Student: The target is the tRNA(fMet)-specific endonuclease VapC from Pasteurellaceae: MYMLDTNTVSYFFRGNANVVAKLKSINPERLCISSVTAAELVYGVAKRNNGQLSQFLDYFLSSVKVLDWNYRCAELYGKLRAEMEKMAK

The starting nanobody, numbered sequentially along its chain, is: QVQLQESGGGLVQAGGSLRLSCAASGSDVRYGRKGWYRQAPGKQREFVAISSRLTIKYAGSVKGRFTISRDNAKNTVYLQMNSLEPEDTAVYYCNVDNIFGNYWGQGTQVTVSA

Computed backbone of the complex, before any changes:
């Protein structure tokens, strides 16, 4: 499971070739974004008062899984990932 | 292979109702803006309805009569069509549009008799 952060999504919106290619190569079932990151993106786009950017945000958020899990779900996922990274060493 | 499969079309009298279904299979069509378009004989394909994460929109000619909905657990999008008119006669196409591509079904015929 790949959780996207605000910076990665911003690079995608700007058309960064490496980020675009990377995201398109990942199985859509393995991509997600947190509801907090989605809220940050909605806020940033709303401040720019740009209808095309707002439509592109809707397109992007429709294209990926948005986790509206509570803190408990995020905590369990984060701890599991950290343990897997230790074992990969 | 078919990633989008429409069903529920048929012949119905004016004033009647039909519900169209579009079953999505495969990871590329799991998420996206999902909608319905239609094409009458001799006409260009036209927008009917779309459901996205932030919005739902309808063509003016169907607003109030048609309702788009989703069942995400079944990866299925529906179009409930009420108060059908002969002018609604067309092939109805399911569409999924996302950052991975733009995908179409093969269509289902809806025929509304006077």
């Amino acid at each position: 499971m790949y959780m996207l952060d605000t910076n990665t999504v911003s690079y995608f919106f700007r058309g960064n070739a490496n980020v675009v290619a990377k995201l398109k190569s990942i199985n859509p079932e393995r991509l997600c974004i947190s509801s907090v990151t989605a809220a940050e993106l909605v806020y940033g786009v709303a401040k720019r008062n740009n209808g095309q950017l707002s439509q592109f945000l809707d397109y992007f958020l429709s294209s990926v899984k948005v986790l509206d899990w509570n803190y408990r779900c995020a905590e369990l996922y984060g701890k599991l990932r950290a343990e897997m990274e230790k074992m990969a060493k | 292979q078919v990633q989008l499969q429409e069903s529920g079309g048929g012949l119905v009298q004016a004033g009647g109702s039909l519900r169209l279904s579009c079953a999505a299979s495969g990871s590329d069509v799991r998420y996206g803006r999902k909608g319905w378009y239609r094409q009458a004989p001799g006409k260009q394909r036209e927008f009917v309805a779309i459901s996205s994460r932030l919005t739902i929109k309808y063509a003016g000619s169907v607003k109030g009569r048609f309702t788009i909905s989703r069942d995400n657990a079944k990866n299925t999008v529906y179009l409930q069509m009420n108060s059908l008119e002969p002018e609604d006669t067309a092939v109805y196409y399911c569409n999924v549009d996302n950052i991975f591509g733009n995908y179409w079904g093969q269509g289902t015929q809806v025929t509304v008799s006077a």

All structures and binding effects here are computational predictions, with nothing measured by experiment.

What does D28L do? The binder's Asp28, in CDR1, only grazes target Pro28.

Tutor: This variant is expected to be a stronger binder and becomes the working design. Leu28 rests against the target's proline ring. The gain may come from that nonpolar contact or simply from removing the short, charged aspartate.

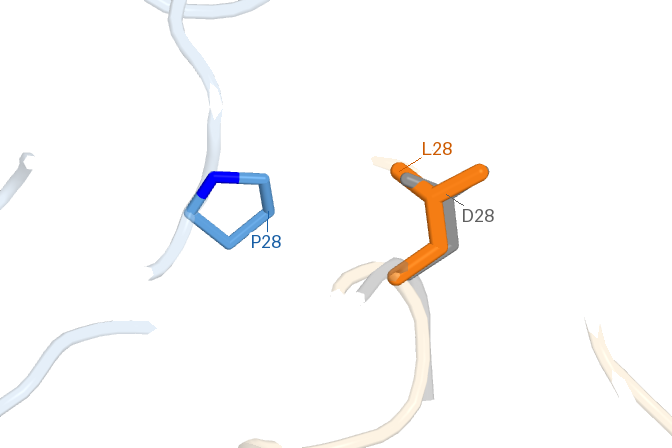
D28L beside target Pro28, with the old side chain gray, the new one orange and target residues blue. Each close-up shows one of several predicted models, with close polar atoms joined by dashes; the discussion ignores those that don't recur across predictions.

Student: What about I99V in CDR3? Ile99 nestles against target Phe12, Tyr59, Phe60 and Ser63.

Tutor: Expect a weaker binder, so Ile99 stays. Valine reaches the same residues, and its backbone hydrogen-bonds to target Tyr59 as well as Ser63. Being a carbon smaller, it probably fills this aromatic patch less snugly.

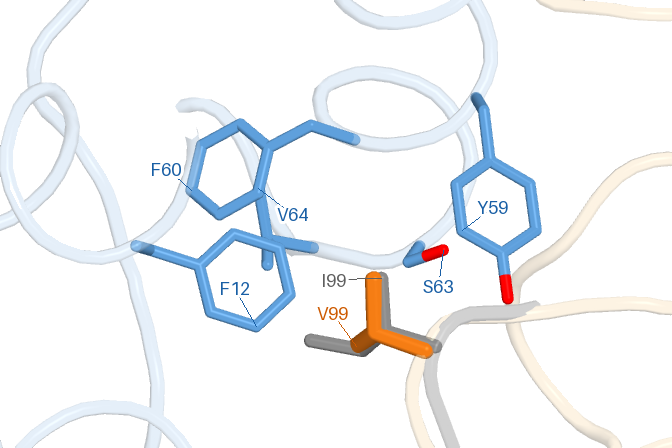
I99V among target Phe12, Tyr59, Phe60 and Ser63.

Student: Its neighbor Phe100 lies against target Lys24, Pro28 and Leu31. How does F100W fare?

Tutor: It is expected to be a stronger binder, and Trp100 joins the working design. Tryptophan keeps those contacts, reaches target Ser63 and hydrogen-bonds to the backbone of target Lys24 and Ile26. Its larger ring and NH donor plausibly outweigh Ile99 losing touch with target Phe60.

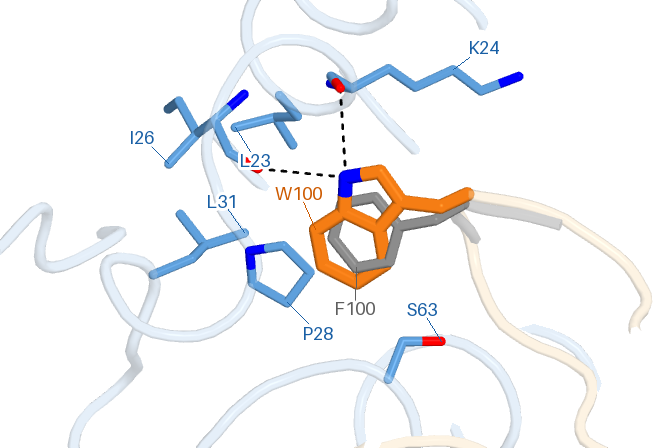
F100W with target Lys24, Ile26, Pro28, Leu31 and Ser63.

Student: And Y31I/G32K/L54S? In CDR1, Tyr31 touches target Pro28, Ser63 and Lys65 and hydrogen-bonds to Glu29, while Gly32 pairs backbone to backbone with target Ser62. In CDR2, Leu54 meets target Asp58 through packing and a backbone hydrogen bond.

Tutor: The prediction is a far weaker binder, so none is kept. The variant cannot be placed reliably on the target, leaving no contacts to show which replacement is responsible.

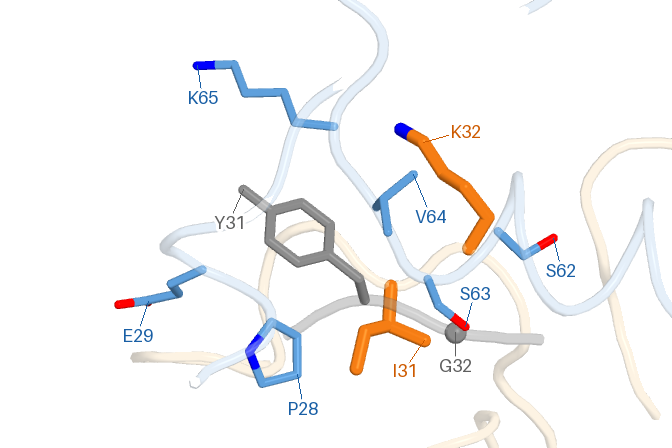
Y31I/G32K near target Pro28, Glu29, Ser62, Ser63 and Lys65.

Student: Suppose only Tyr31 changes, with those same partners, as Y31W.

Tutor: Predicted binding is about the same, and Tyr31 stays. Tryptophan covers target Pro28, Glu29, Ser63 and Lys65 without the hydrogen bond to Glu29, suggesting that this bond is dispensable.

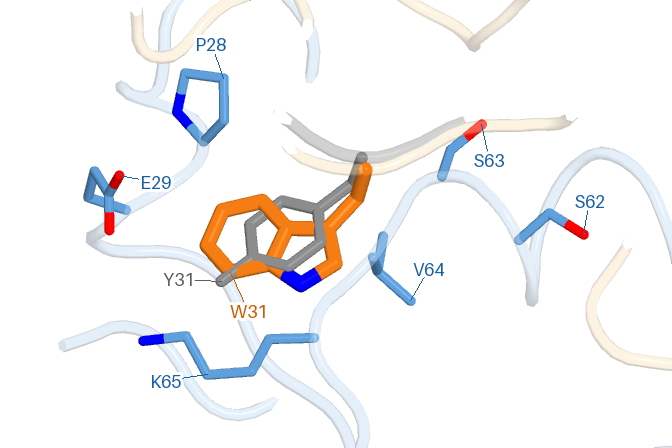
Y31W with target Pro28, Glu29, Ser63 and Lys65.

Student: The binder's Ser27, in CDR1, sits against target Pro28. What happens with S27Y?

Tutor: That is expected to be a weaker binder and is set aside. Tyrosine spreads over target Asn27, Pro28 and Glu29, so the contacts alone don't explain the loss. Perhaps the loop accommodates bulk poorly here.

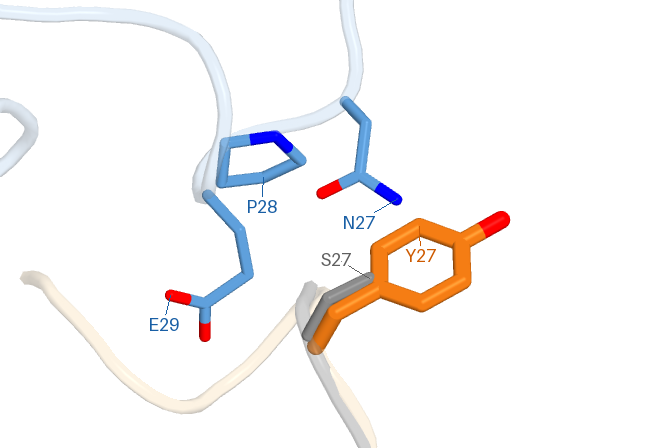
S27Y beside target Asn27, Pro28 and Glu29.

Student: And S27I, at the same serine next to target Pro28?

Tutor: A far weaker binder is expected, and Ser27 remains. No dependable bound arrangement emerges. Together with the tyrosine result, this suggests that the position prefers something small.

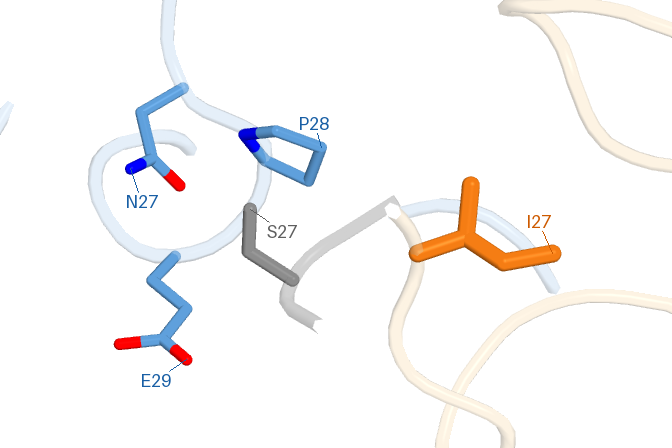
S27I near target Asn27, Pro28 and Glu29.

Student: Y31L replaces the binder ring that meets target Pro28, Glu29, Ser63 and Lys65. What follows?

Tutor: It should be a comparable binder, by prediction, so the working design is unchanged. The leucine lies along target Ser63, Val64 and Lys65. Apparently this position does not require an aromatic ring.

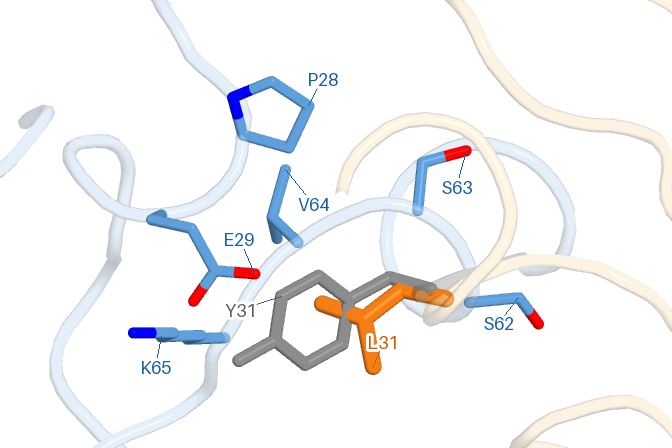
Y31L with target Pro28, Glu29, Ser63, Val64 and Lys65.

Student: How about S27I/G32P/D97I? Ser27 touches target Pro28, Gly32 has its backbone bond to target Ser62, and Asp97 in CDR3 brushes target Tyr59.

Tutor: This one is expected to be a much weaker binder and is dropped. Its placement is uncertain. Proline lacks a backbone NH and could upset the pairing with Ser62, but S27I alone already brings a large predicted loss, so the other replacements cannot be judged.

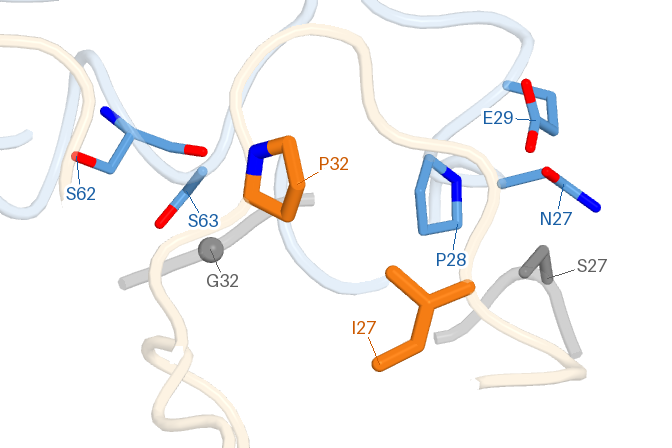
S27I/G32P laid onto the earlier design's pose, near target Asn27, Pro28, Glu29 and Ser62.

Student: In CDR2, Arg53 contacts target Leu61, Ser62 and Val66 and hydrogen-bonds to the backbone of Leu61 and Val64. What does R53I do?

Tutor: Expected binding hardly moves, and Arg53 is retained. Isoleucine loses the side-chain hydrogen bonds but still touches target Leu61 and Ser62 and keeps a backbone bond to Ser62. Those shared features may be what matters.

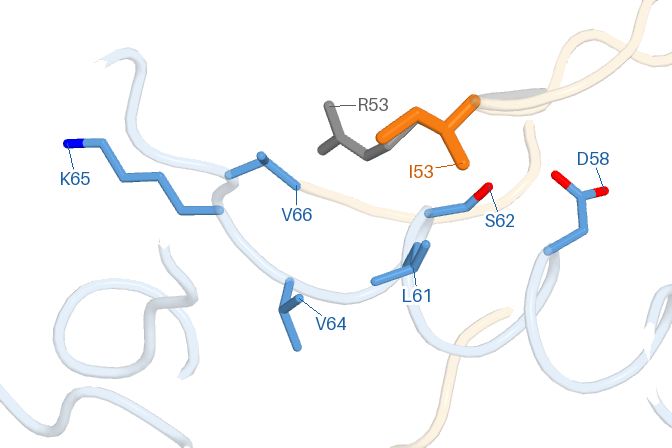
R53I among target Leu61, Ser62, Val64 and Val66.

Student: What of W100A? Trp100 has its bonds to the target backbone and lies against target Lys24, Pro28, Leu31 and Ser63.

Tutor: The variant is expected to be a far weaker binder, so Trp100 stays. Alanine reaches only target Pro28, and the binder's Ser27, Leu28 and Tyr31 all lose their packing against that proline. The big ring probably both grips the target and helps seat CDR1.

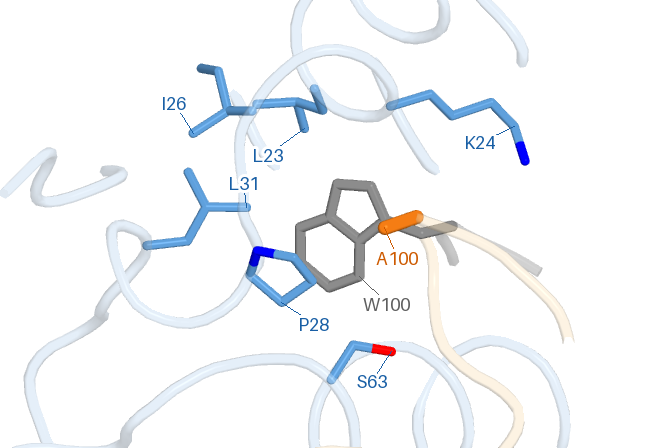
W100A with target Lys24, Ile26, Pro28, Leu31 and Ser63.

Student: L28F/Y31L/G32Q changes CDR1 where Leu28 meets target Pro28, Tyr31 spans target Pro28, Glu29, Ser63 and Lys65, and Gly32 bonds to target Ser62. How does it compare?

Tutor: It comes out as a much weaker predicted binder and is discarded. Phe28 merely skims target Glu29, the binder's Leu31 and Gln32 scarcely reach target Ser62, and that backbone pairing disappears. Since Y31L alone is tolerated, suspicion falls on the other replacements or the combination.

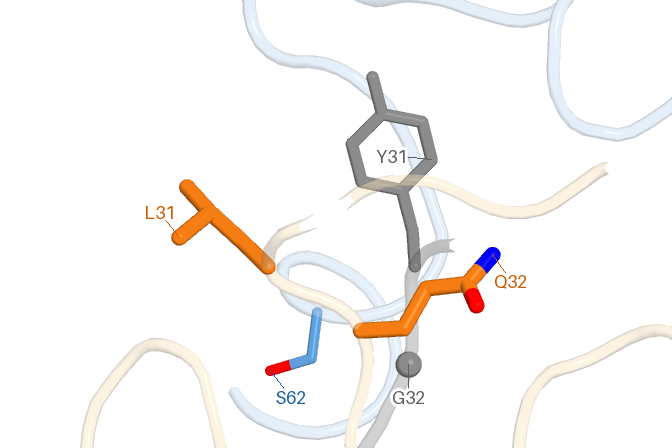
Y31L/G32Q beside target Ser62, with the old binder laid onto the new pose.

Student: Ser52 in CDR2 hydrogen-bonds to target Asp58. What about S52F?

Tutor: Expect a far weaker binder; Ser52 is kept. Phenylalanine presses against target Asp58 and Ser62 but cannot make that bond. Arg53 also loses hydrogen bonds to target Ser62 and Val64, and Leu54 its bond to Asp58. The ring likely wedges CDR2 out of position.

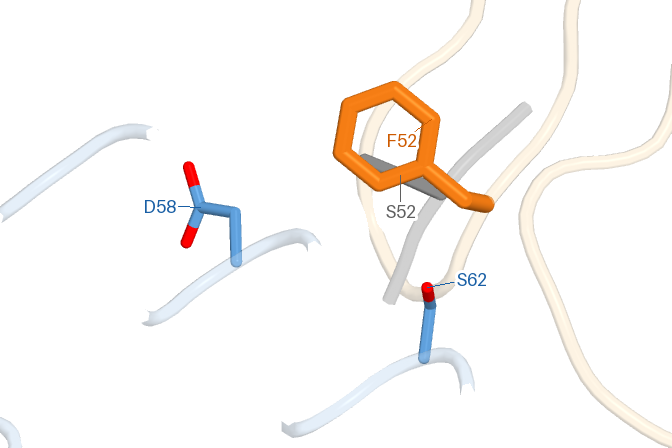
S52F with target Asp58 and Ser62.

Student: And L28K, where the binder's leucine rests on target Pro28?

Tutor: An about equally strong binder is expected, and Leu28 stays. Lysine makes only glancing contact with the proline. So the earlier gain may owe more to removing aspartate than to leucine's packing.

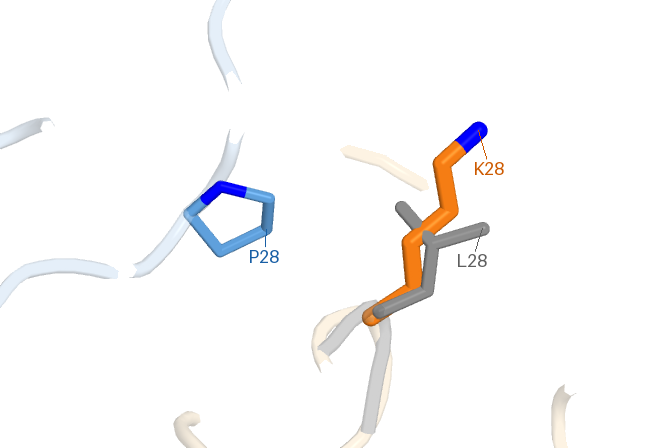
L28K beside target Pro28.

Student: What comes of R33P/D97E/W100F? Arg33 in CDR1 leans on target Tyr59, Asp97 grazes it, and Trp100 occupies the patch around target Lys24 and Pro28.

Tutor: A far weaker binder is predicted, leaving the working design as it is. Pro33 touches target Ser62 instead, Glu97 still only brushes Tyr59, and Phe100 holds just Pro28. Undoing the tryptophan probably contributes, though this variant cannot apportion the loss.

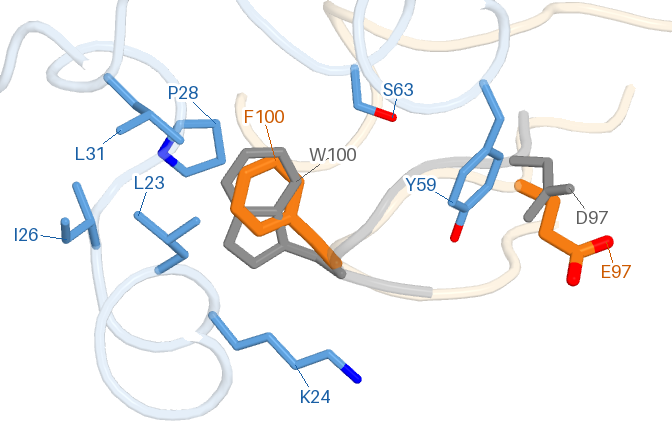
D97E/W100F with target Lys24, Ile26, Pro28, Leu31 and Tyr59.

Student: Consider L28E/S52G/T55S. Leu28 contacts target Pro28, Ser52 bonds to target Asp58, and Thr55 in CDR2 lightly touches that aspartate.

Tutor: No real change in binding is expected, and the variant is not adopted. Glu28 and Gly52 make only faint contact, while Ser55 gains a hydrogen bond to target Asp58. That may compensate for the lost one, or smallness at position 52 may matter more than its bond.

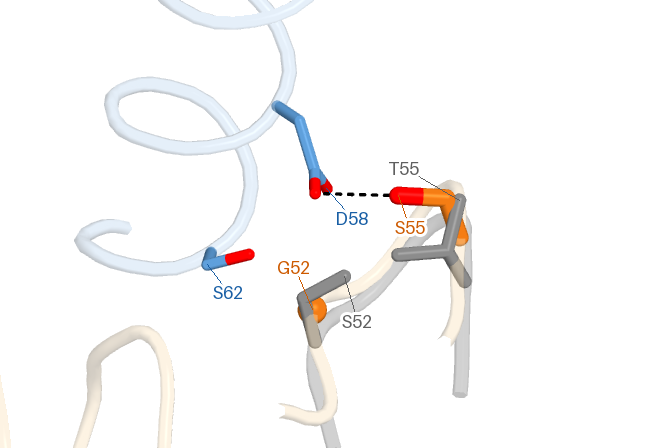
S52G/T55S near target Asp58 and Ser62.

Student: And K34R/L54F/T55H? Lys34 in CDR1 has no lasting target contact, Leu54 lies against target Asp58 and bonds to it through its backbone, and Thr55 skims it.

Tutor: This is expected to be a stronger binder, and all three replacements enter the working design. Phe54 keeps the Asp58 interactions and extends to target Val42 and Leu61. Arg34 makes no steady contact, and His55 hardly reaches Asp58. Elsewhere, Ile99 regains target Phe60, while Ser27 loses target Pro28 and Arg30 loses its salt bridge to target Glu29. The added nonpolar packing of Phe54 is a plausible contributor, but no variant isolates it.

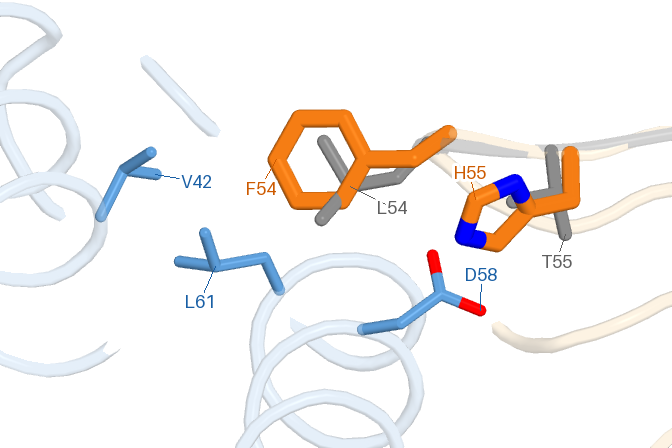
L54F/T55H with target Val42, Asp58 and Leu61.

Student: Which design is best overall?

Tutor: The one carrying D28L/K34R/L54F/T55H/F100W. It is expected to be a far stronger binder than the start, and its interface is modelled with confidence. Its sequence is: QVQLQESGGGLVQAGGSLRLSCAASGSLVRYGRRGWYRQAPGKQREFVAISSRFHIKYAGSVKGRFTISRDNAKNTVYLQMNSLEPEDTAVYYCNVDNIWGNYWGQGTQVTVSA

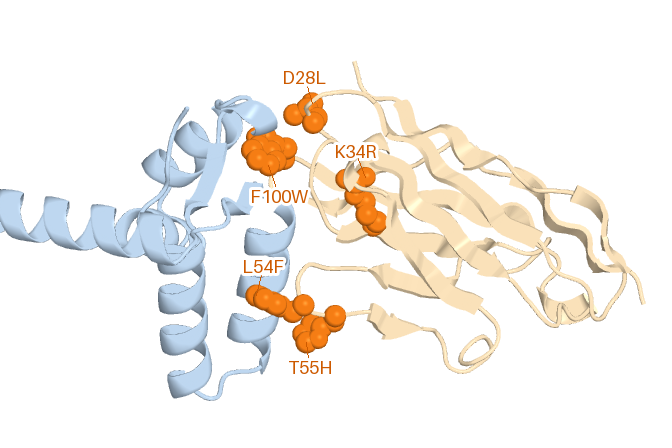
The whole final complex, with the target pale blue, the binder pale orange and side chains that differ from the start as orange spheres.

Student: What does this target want from a binder?

Tutor: In CDR3, the predictions favor isoleucine at 99 against target Phe12, Tyr59 and Phe60, and tryptophan at 100, which combines broad packing with hydrogen bonds to the target backbone.

In CDR2, they favor a small residue at 52 and a backbone close enough to bond with target Asp58 and Ser62. Phenylalanine at 54, reaching target Val42 and Leu61, is favored in the company of Arg34 and His55.

In CDR1, they favor serine at 27 and leucine or lysine over aspartate at 28. Keeping Gly32 paired with target Ser62 looks prudent, although it is only ever replaced alongside other residues. Binder positions 31 and 53 are more forgiving, accepting the hydrophobic replacements tried singly.

The changes to avoid, on these predictions, are shrinking the binder's side chains at 99 or 100 and adding bulk at 27 or 52.